# A nanobody against a helical face of a Pseudomonas peptidase

The site on this Pseudomonas peptidase posed a problem of mixed chemistry: leucine, isoleucine and tyrosine side chains shared a helical surface with lysines and glutamates. A binder had to cover the nonpolar groups without stranding the charged ones away from water.

Target sequence: MRRIQPNQELSRKLEIIGSKLELAANDALGQAKEYQGAELIEVLKLITKLYEDVARLKVISEELKQRDCED

Starting nanobody: QVQLVESGGGSVQAGGSLRLSCAASGSVSGIRLLGWFRQAPGKEREGVAALLVIVGAAYYANSVKGRFTVSLDNAKNTVYLQMNSLKPEDTALYYCAASVLPRGSYSGADDFEYWGQGTQVTVSA

Backbone model:
């Protein structure tokens, strides 16, 4: 039986989560057009945090892949 | 510790155009949200345009949509507001504002942290 690399499996799961989060963030960008004034600003701050989490997940996923390659 | 300085205000006739500039200096790499606001005499300050820096998405108040365009020149750390088809009701003191990411909260209750001193725009009939 082949050994499963734990970091490689976690990296794939995080890639899937990141992709779903990015799709949700993209949908939120479109929905933000329905807001005005102070509510719009609050929504945009939340959307910014979503995209930053997506970016962070991509970095972590890539680092996990690199650890398995160095093994 | 972001400093914002607006310029480009002035007087124009209705139908005219102006371009406002907002030069940012200091710790600018942390800026996440940029905005243009305006305040007419006797009125509350209102948002005019906003720019999400991470994806370059722009949003506009309904009263200026189609007439105003916001853009960012990263090389100069400068935000622009192009104002076309100006109307007398666009007369106001215009402010540039910047927000860094709020720590640990989705509340969104924080105002923009950094503001310029404003530049006057006057549109005559």

Residues are numbered sequentially along each chain, not by an antibody scheme. All structures and changes in binding described here were predicted, and none was measured. Each round applied substitutions to the working design, the best nanobody up to that point, and was compared with it.

## CDR3 and the aromatic contact in CDR2

Round 1 tested Arg103Gln + Gly104Asn + Phe112Trp in CDR3. Arg103 and Gly104 had only grazed target Lys49, while Phe112 rested against target Ile41. The predictions suggested that this variant may well bind about as tightly as the working design, which was retained. Gln103 and Asn104 found no lasting contact, and framework Asn62 stopped packing against target Gln36. Trp112 still covered target Ile41, so either ring seemed acceptable there.

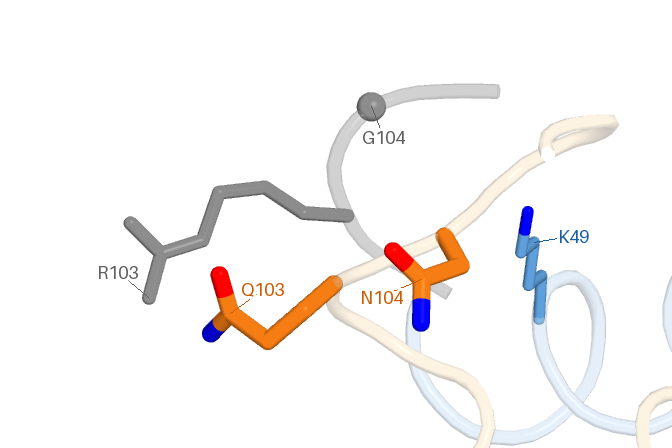
Arg103Gln and Gly104Asn near target Lys49, with old side chains in gray, new ones in orange and target residues in blue. In every panel, a dashed line is a polar contact in that particular model; the text follows the consensus of the predictions, so the two can differ.

Round 2 combined Tyr59Lys + Gly104Arg. Tyr59 in CDR2 had hydrogen-bonded to the backbone of target Leu29 and lain against target Ala32, Lys33, Leu40 and Leu44; Gly104 had brushed target Lys49. The variant's predicted hold on the target was far weaker. No reliable bound arrangement emerged. Losing a broad ring and adding positive charges near target lysines were both plausible causes.

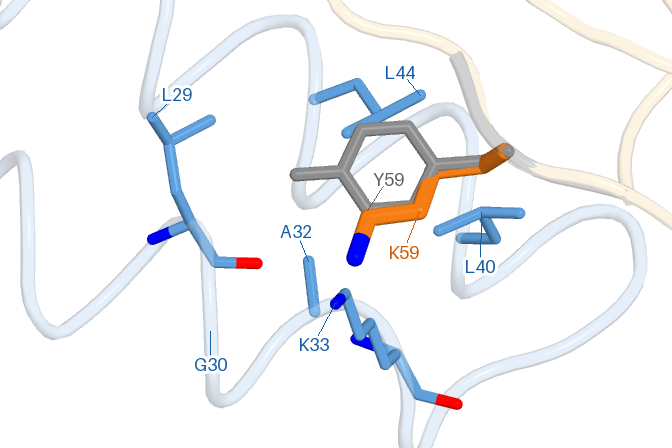
Tyr59Lys, laid onto the earlier pose, with target Leu29, Ala32, Lys33, Leu40 and Leu44.

## CDR1 and CDR2 along the helices

Round 3 made Leu33Gly, at a CDR1 residue that had packed against target Leu44. The computed outcome was a greatly destabilized complex. The variant could not be placed with confidence. Glycine probably left a nonpolar gap and may also have loosened the loop.

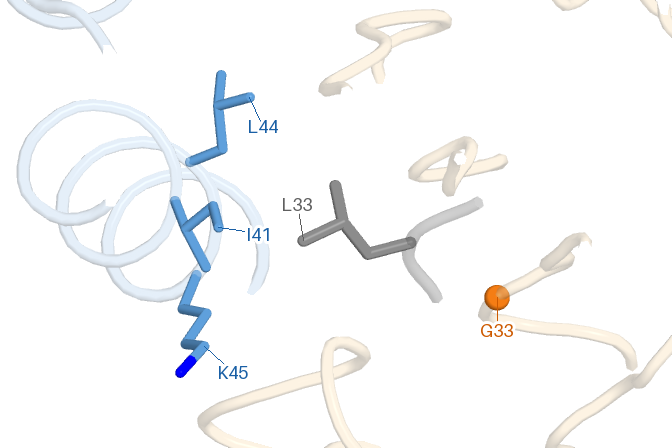
Leu33Gly beside target Ile41, Leu44 and Lys45.

Round 4 tested Arg32Thr + Leu52Phe + Ile54Lys. Arg32 in CDR1 had lain along target Thr48 and formed a salt bridge with target Glu52. In CDR2, Leu52 had touched target Leu44 and Ile47, and Ile54 had met target Tyr51 and Glu52. Predicted binding dropped sharply. The binding geometry was uncertain, and the lost salt bridge, the added bulk or the new charge could each have contributed.

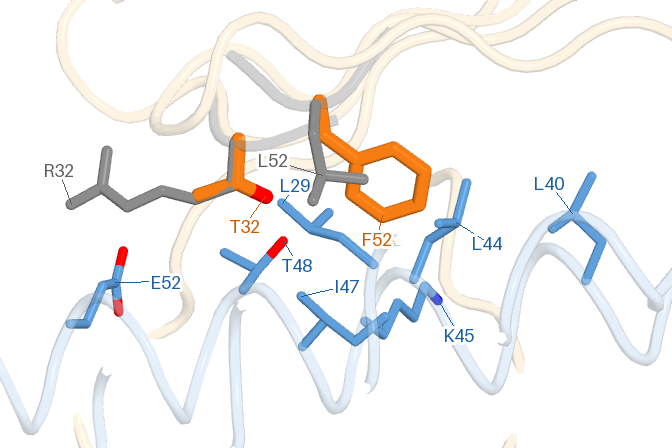
Leu52Phe and Arg32Thr, laid onto the earlier pose, with target Leu44, Ile47, Thr48 and Glu52.

Round 5 brought Leu52Glu + Val55Leu + Asp111Lys. Leu52 had sat against target Leu44 and Ile47, Val55 against target Leu29 and Tyr51, and CDR3 Asp111 just within reach of target Lys45. The takeaway was a severe deterioration in modelled binding. No dependable pose was found. A carboxylate among nonpolar side chains and a lysine facing another lysine both looked costly, though neither was tested alone.

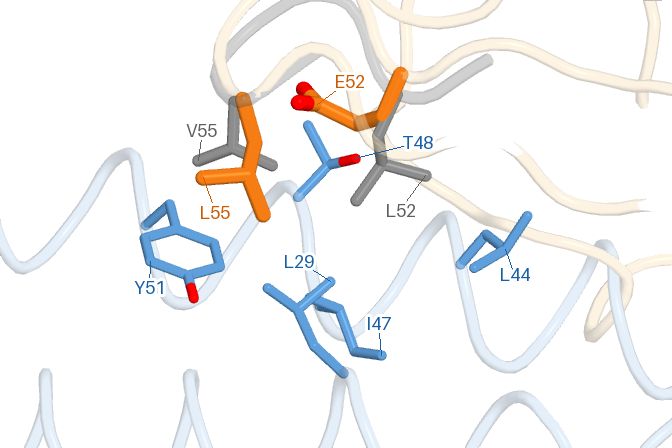
Val55Leu and Leu52Glu, laid onto the earlier pose, with target Leu29, Leu44, Ile47 and Tyr51.

## CDR3 around target Ile41 and Glu42

Round 6 made Phe112Glu, replacing the ring that had covered target Ile41. Our model suggested that this hindered recognition of the target. The variant's position was unresolved, but a charged side chain was presumably a poor partner for isoleucine.

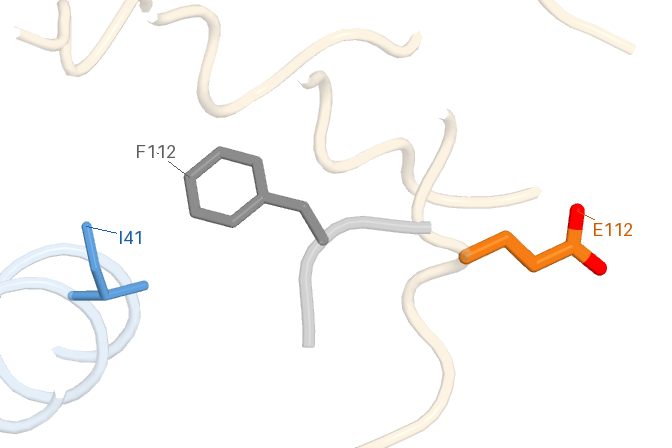
Phe112Glu, laid onto the earlier pose, beside target Ile41.

Round 7 tested Gly108Arg, where the glycine had skimmed target Glu42. Taken alone, this substitution was predicted to make binding far less tight. No trustworthy complex resulted, despite the apparent chance of a salt bridge. The loop may have needed glycine's small size or flexibility, or nearby target Lys45 may have repelled the arginine.

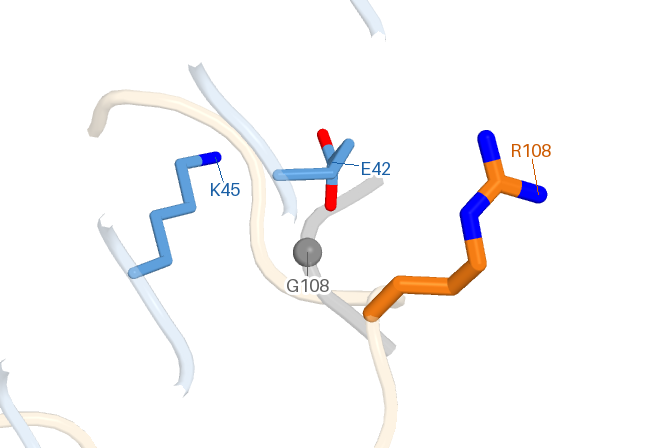
Gly108Arg near target Glu42 and Lys45.

Round 8 combined Ser99Leu + Arg103Ser + Phe112Trp, all in CDR3. Ser99 and Arg103 had lightly touched target Lys45 and Lys49, respectively, and Phe112 had packed on target Ile41. The computed hold on the target was stronger, and this variant became the working design. Leu99 grazed target Ile41, Ser103 grazed target Glu52 and Arg56, and Trp112 had no persistent contact. These contacts did not explain the gain, and no one substitution could be credited.

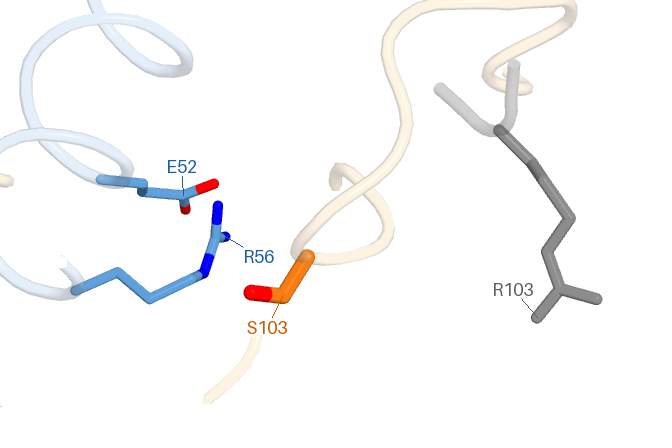
Arg103Ser near target Glu52 and Arg56, with the old binder laid onto the new pose.

## The stretch from target Leu44 to Glu52

Round 9 tested Arg32Tyr + Ile54Tyr. Arg32 had packed along target Thr48 and paired with target Glu52, while Ile54 had touched target Tyr51 and Glu52. The predicted result was a heavily destabilized complex. No convincing pose remained. As in round 4, the salt bridge and the compact isoleucine were removed together, so either loss might have been responsible.

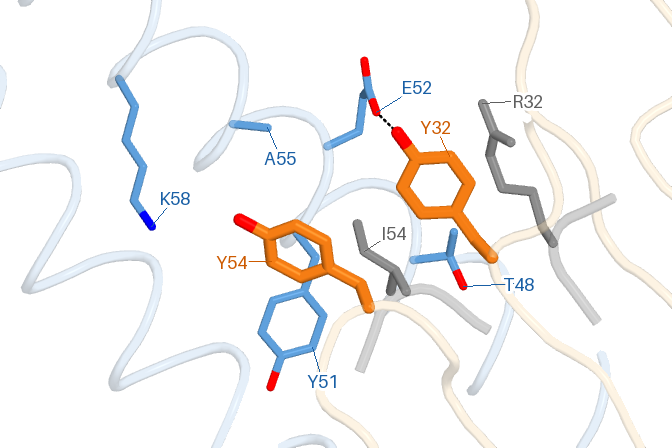
Arg32Tyr and Ile54Tyr with target Thr48, Tyr51 and Glu52.

Round 10 made Leu101Asp in CDR3, where the leucine had lain against target Lys45 and Thr48. Modelled binding rose, and the substitution was carried forward. Asp101 itself held no steady contact. Its neighbor Pro102 now packed against target Lys45 and Lys49, while binder Ser105 lost a backbone hydrogen bond to target Lys49. The loop had apparently resettled, perhaps helped by a negative charge near the lysines.

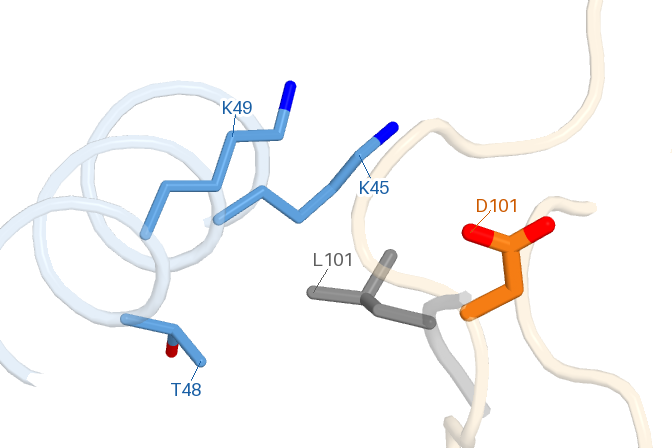
Leu101Asp near target Lys45, Thr48 and Lys49.

Round 11 brought Leu33Val + Ala58Tyr + Trp112Ile. Leu33 had packed on target Leu44, Ala58 in CDR2 had brushed target Lys33, and Trp112 had by then settled on target Ile41. Here predicted binding deteriorated greatly. The nanobody shifted: Val33 only grazed target Thr48, Tyr58 grazed target Leu29, and Ile112 made no lasting contact. Binder Phe37 gained packing on target Leu40 and Ile41, and Leu52 moved from target Leu44 to Leu29. Ile54 lost target Tyr51, and Val55 lost target Leu29. Shortening residue 33 may have contributed, as round 3 would suggest.

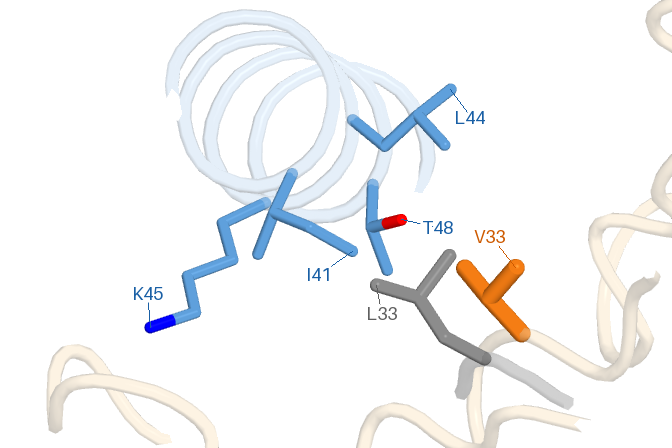
Leu33Val with target Ile41, Leu44, Lys45 and Thr48.

Round 12 tested Leu52Val + Tyr106Gly. Leu52 had touched target Leu44, Ile47 and Thr48, whereas Tyr106 in CDR3 no longer had a steady partner. Our model suggested that the pair enhanced recognition, and both entered the working design. Val52 kept only target Leu44, Gly106 skimmed target Glu42 and Lys45, and binder Tyr59 gained packing on target Leu29. Less bulk may have let the loops seat better, though the two effects were not separated.

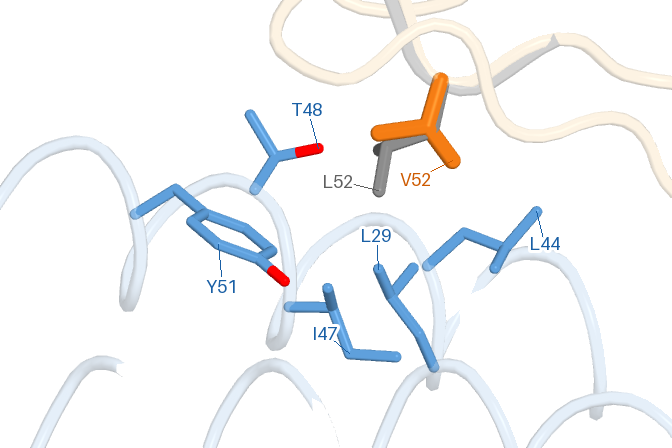
Leu52Val with target Leu29, Leu44, Ile47, Thr48 and Tyr51.

Round 13 made Pro102Gly, removing a ring that had rested on target Lys45 and Lys49. On its own, this change was expected to leave the nanobody much less tightly bound. Gly102 held no stable contact, and binder Gly104 lost its backbone hydrogen bond to target Lys45. Proline probably both supplied packing and stiffened the loop.

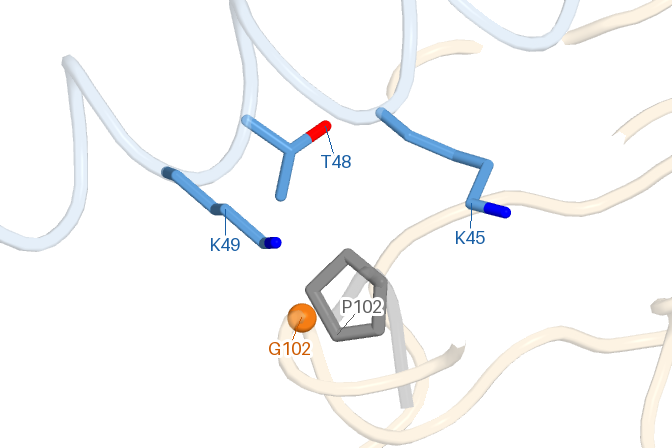
Pro102Gly beside target Lys45, Thr48 and Lys49.

## CDR2 around target Leu29

Round 14 combined Gly30Ser + Val55Pro + Ser107Thr. Val55 had packed against target Leu29 and Tyr51, while Gly30 in CDR1 and Ser107 in CDR3 had no regular partners. The predicted hold on the target was weaker. Pro55 kept the valine's contacts, Ser30 stayed free, Thr107 brushed target Glu42 and Lys45, and Pro102 gained target Thr48. However, Ile54 came off target Tyr51, possibly because the adjacent proline altered the CDR2 backbone.

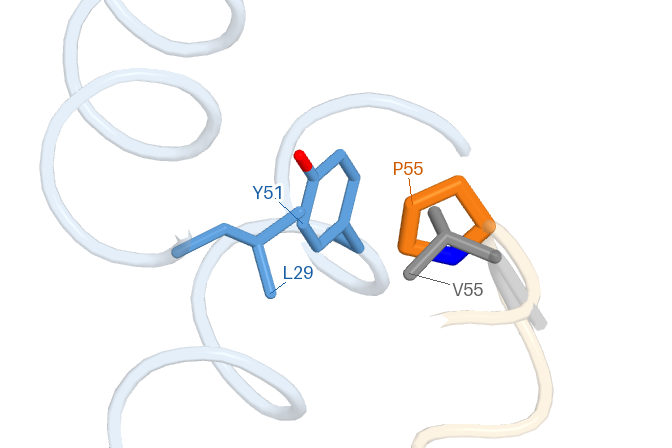
Val55Pro with target Leu29 and Tyr51.

Round 15 tested Val52Ala + Tyr59Phe + Leu99Tyr. Val52 had touched target Leu44, and Leu99 had come to rest on target Lys45. Tyr59 had hydrogen-bonded to the target Leu29 backbone and packed on target Leu29, Ala32, Lys33, Leu40 and Leu44. The modelled complex was strongly destabilized. With no credible pose, a gap at position 52, crowding at 99 and the lost hydroxyl were all candidate explanations.

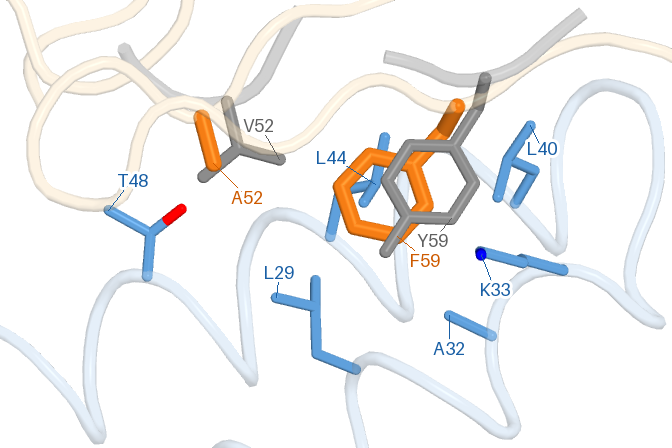
Tyr59Phe and Val52Ala with target Leu29, Ala32, Lys33, Leu40, Leu44 and Thr48.

Round 16 made Tyr59Phe alone, removing the hydroxyl from that same broadly packed, hydrogen-bonded ring. Predicted binding stayed about level, and the working design kept tyrosine. Phe59 preserved the packing without the hydrogen bond, although Val55 lost target Leu29. The ring therefore seemed to matter more than the hydroxyl, which pointed to Val52Ala, Leu99Tyr or the combination as the trouble in round 15.

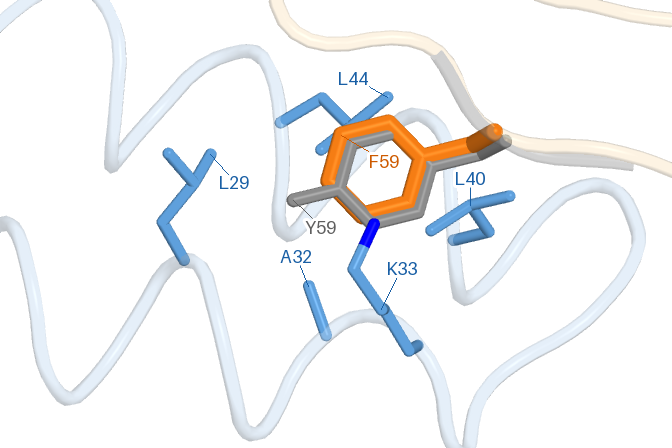
Tyr59Phe with target Leu29, Ala32, Lys33, Leu40 and Leu44.

## The interface as a whole

The best design came from round 12 and carried Leu52Val + Ser99Leu + Leu101Asp + Arg103Ser + Tyr106Gly + Phe112Trp. It was predicted to bind far better than the starting nanobody, with moderate confidence in its interface.

Final nanobody: QVQLVESGGGSVQAGGSLRLSCAASGSVSGIRLLGWFRQAPGKEREGVAALVVIVGAAYYANSVKGRFTVSLDNAKNTVYLQMNSLKPEDTALYYCAALVDPSGSGSGADDWEYWGQGTQVTVSA

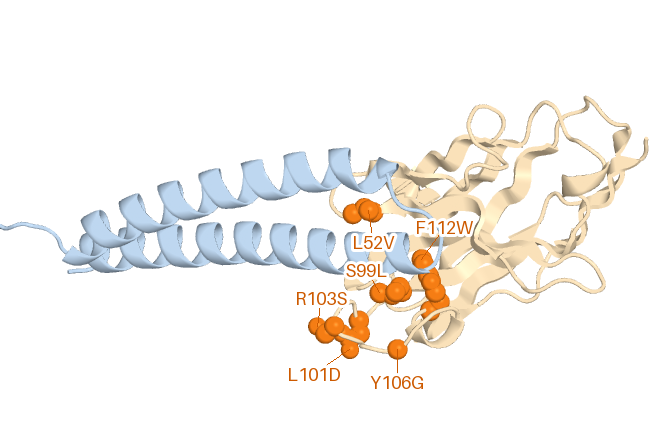
The final complex, with the target in pale blue, the binder in pale orange and side chains that differ from the start as orange spheres.

The predictions favored well-fitted nonpolar cover on this target: leucine at binder position 33 and valine at 52 against target Leu44, an aromatic ring at 59 across the patch around target Leu29 and Leu40, and another at 112 on target Ile41. Binder Ile54 and Val55 covered target Tyr51, and Arg32 paired with target Glu52, though these three were never changed alone. Framework Tyr60 and Asn62 hydrogen-bonded to target Gln36 and went untested.

Near target Lys45 and Lys49, the predictions favored a CDR3 with proline at 102 and aspartate at 101, accompanied by Leu99 packing, a Gly104 backbone hydrogen bond and an Asp111 salt bridge, all to target Lys45. They disfavored glycine at 33 or 102, glutamate at 112 and arginine at 108. More tentatively, they argued against charges on the nonpolar patch and added positive charge near the target's lysines.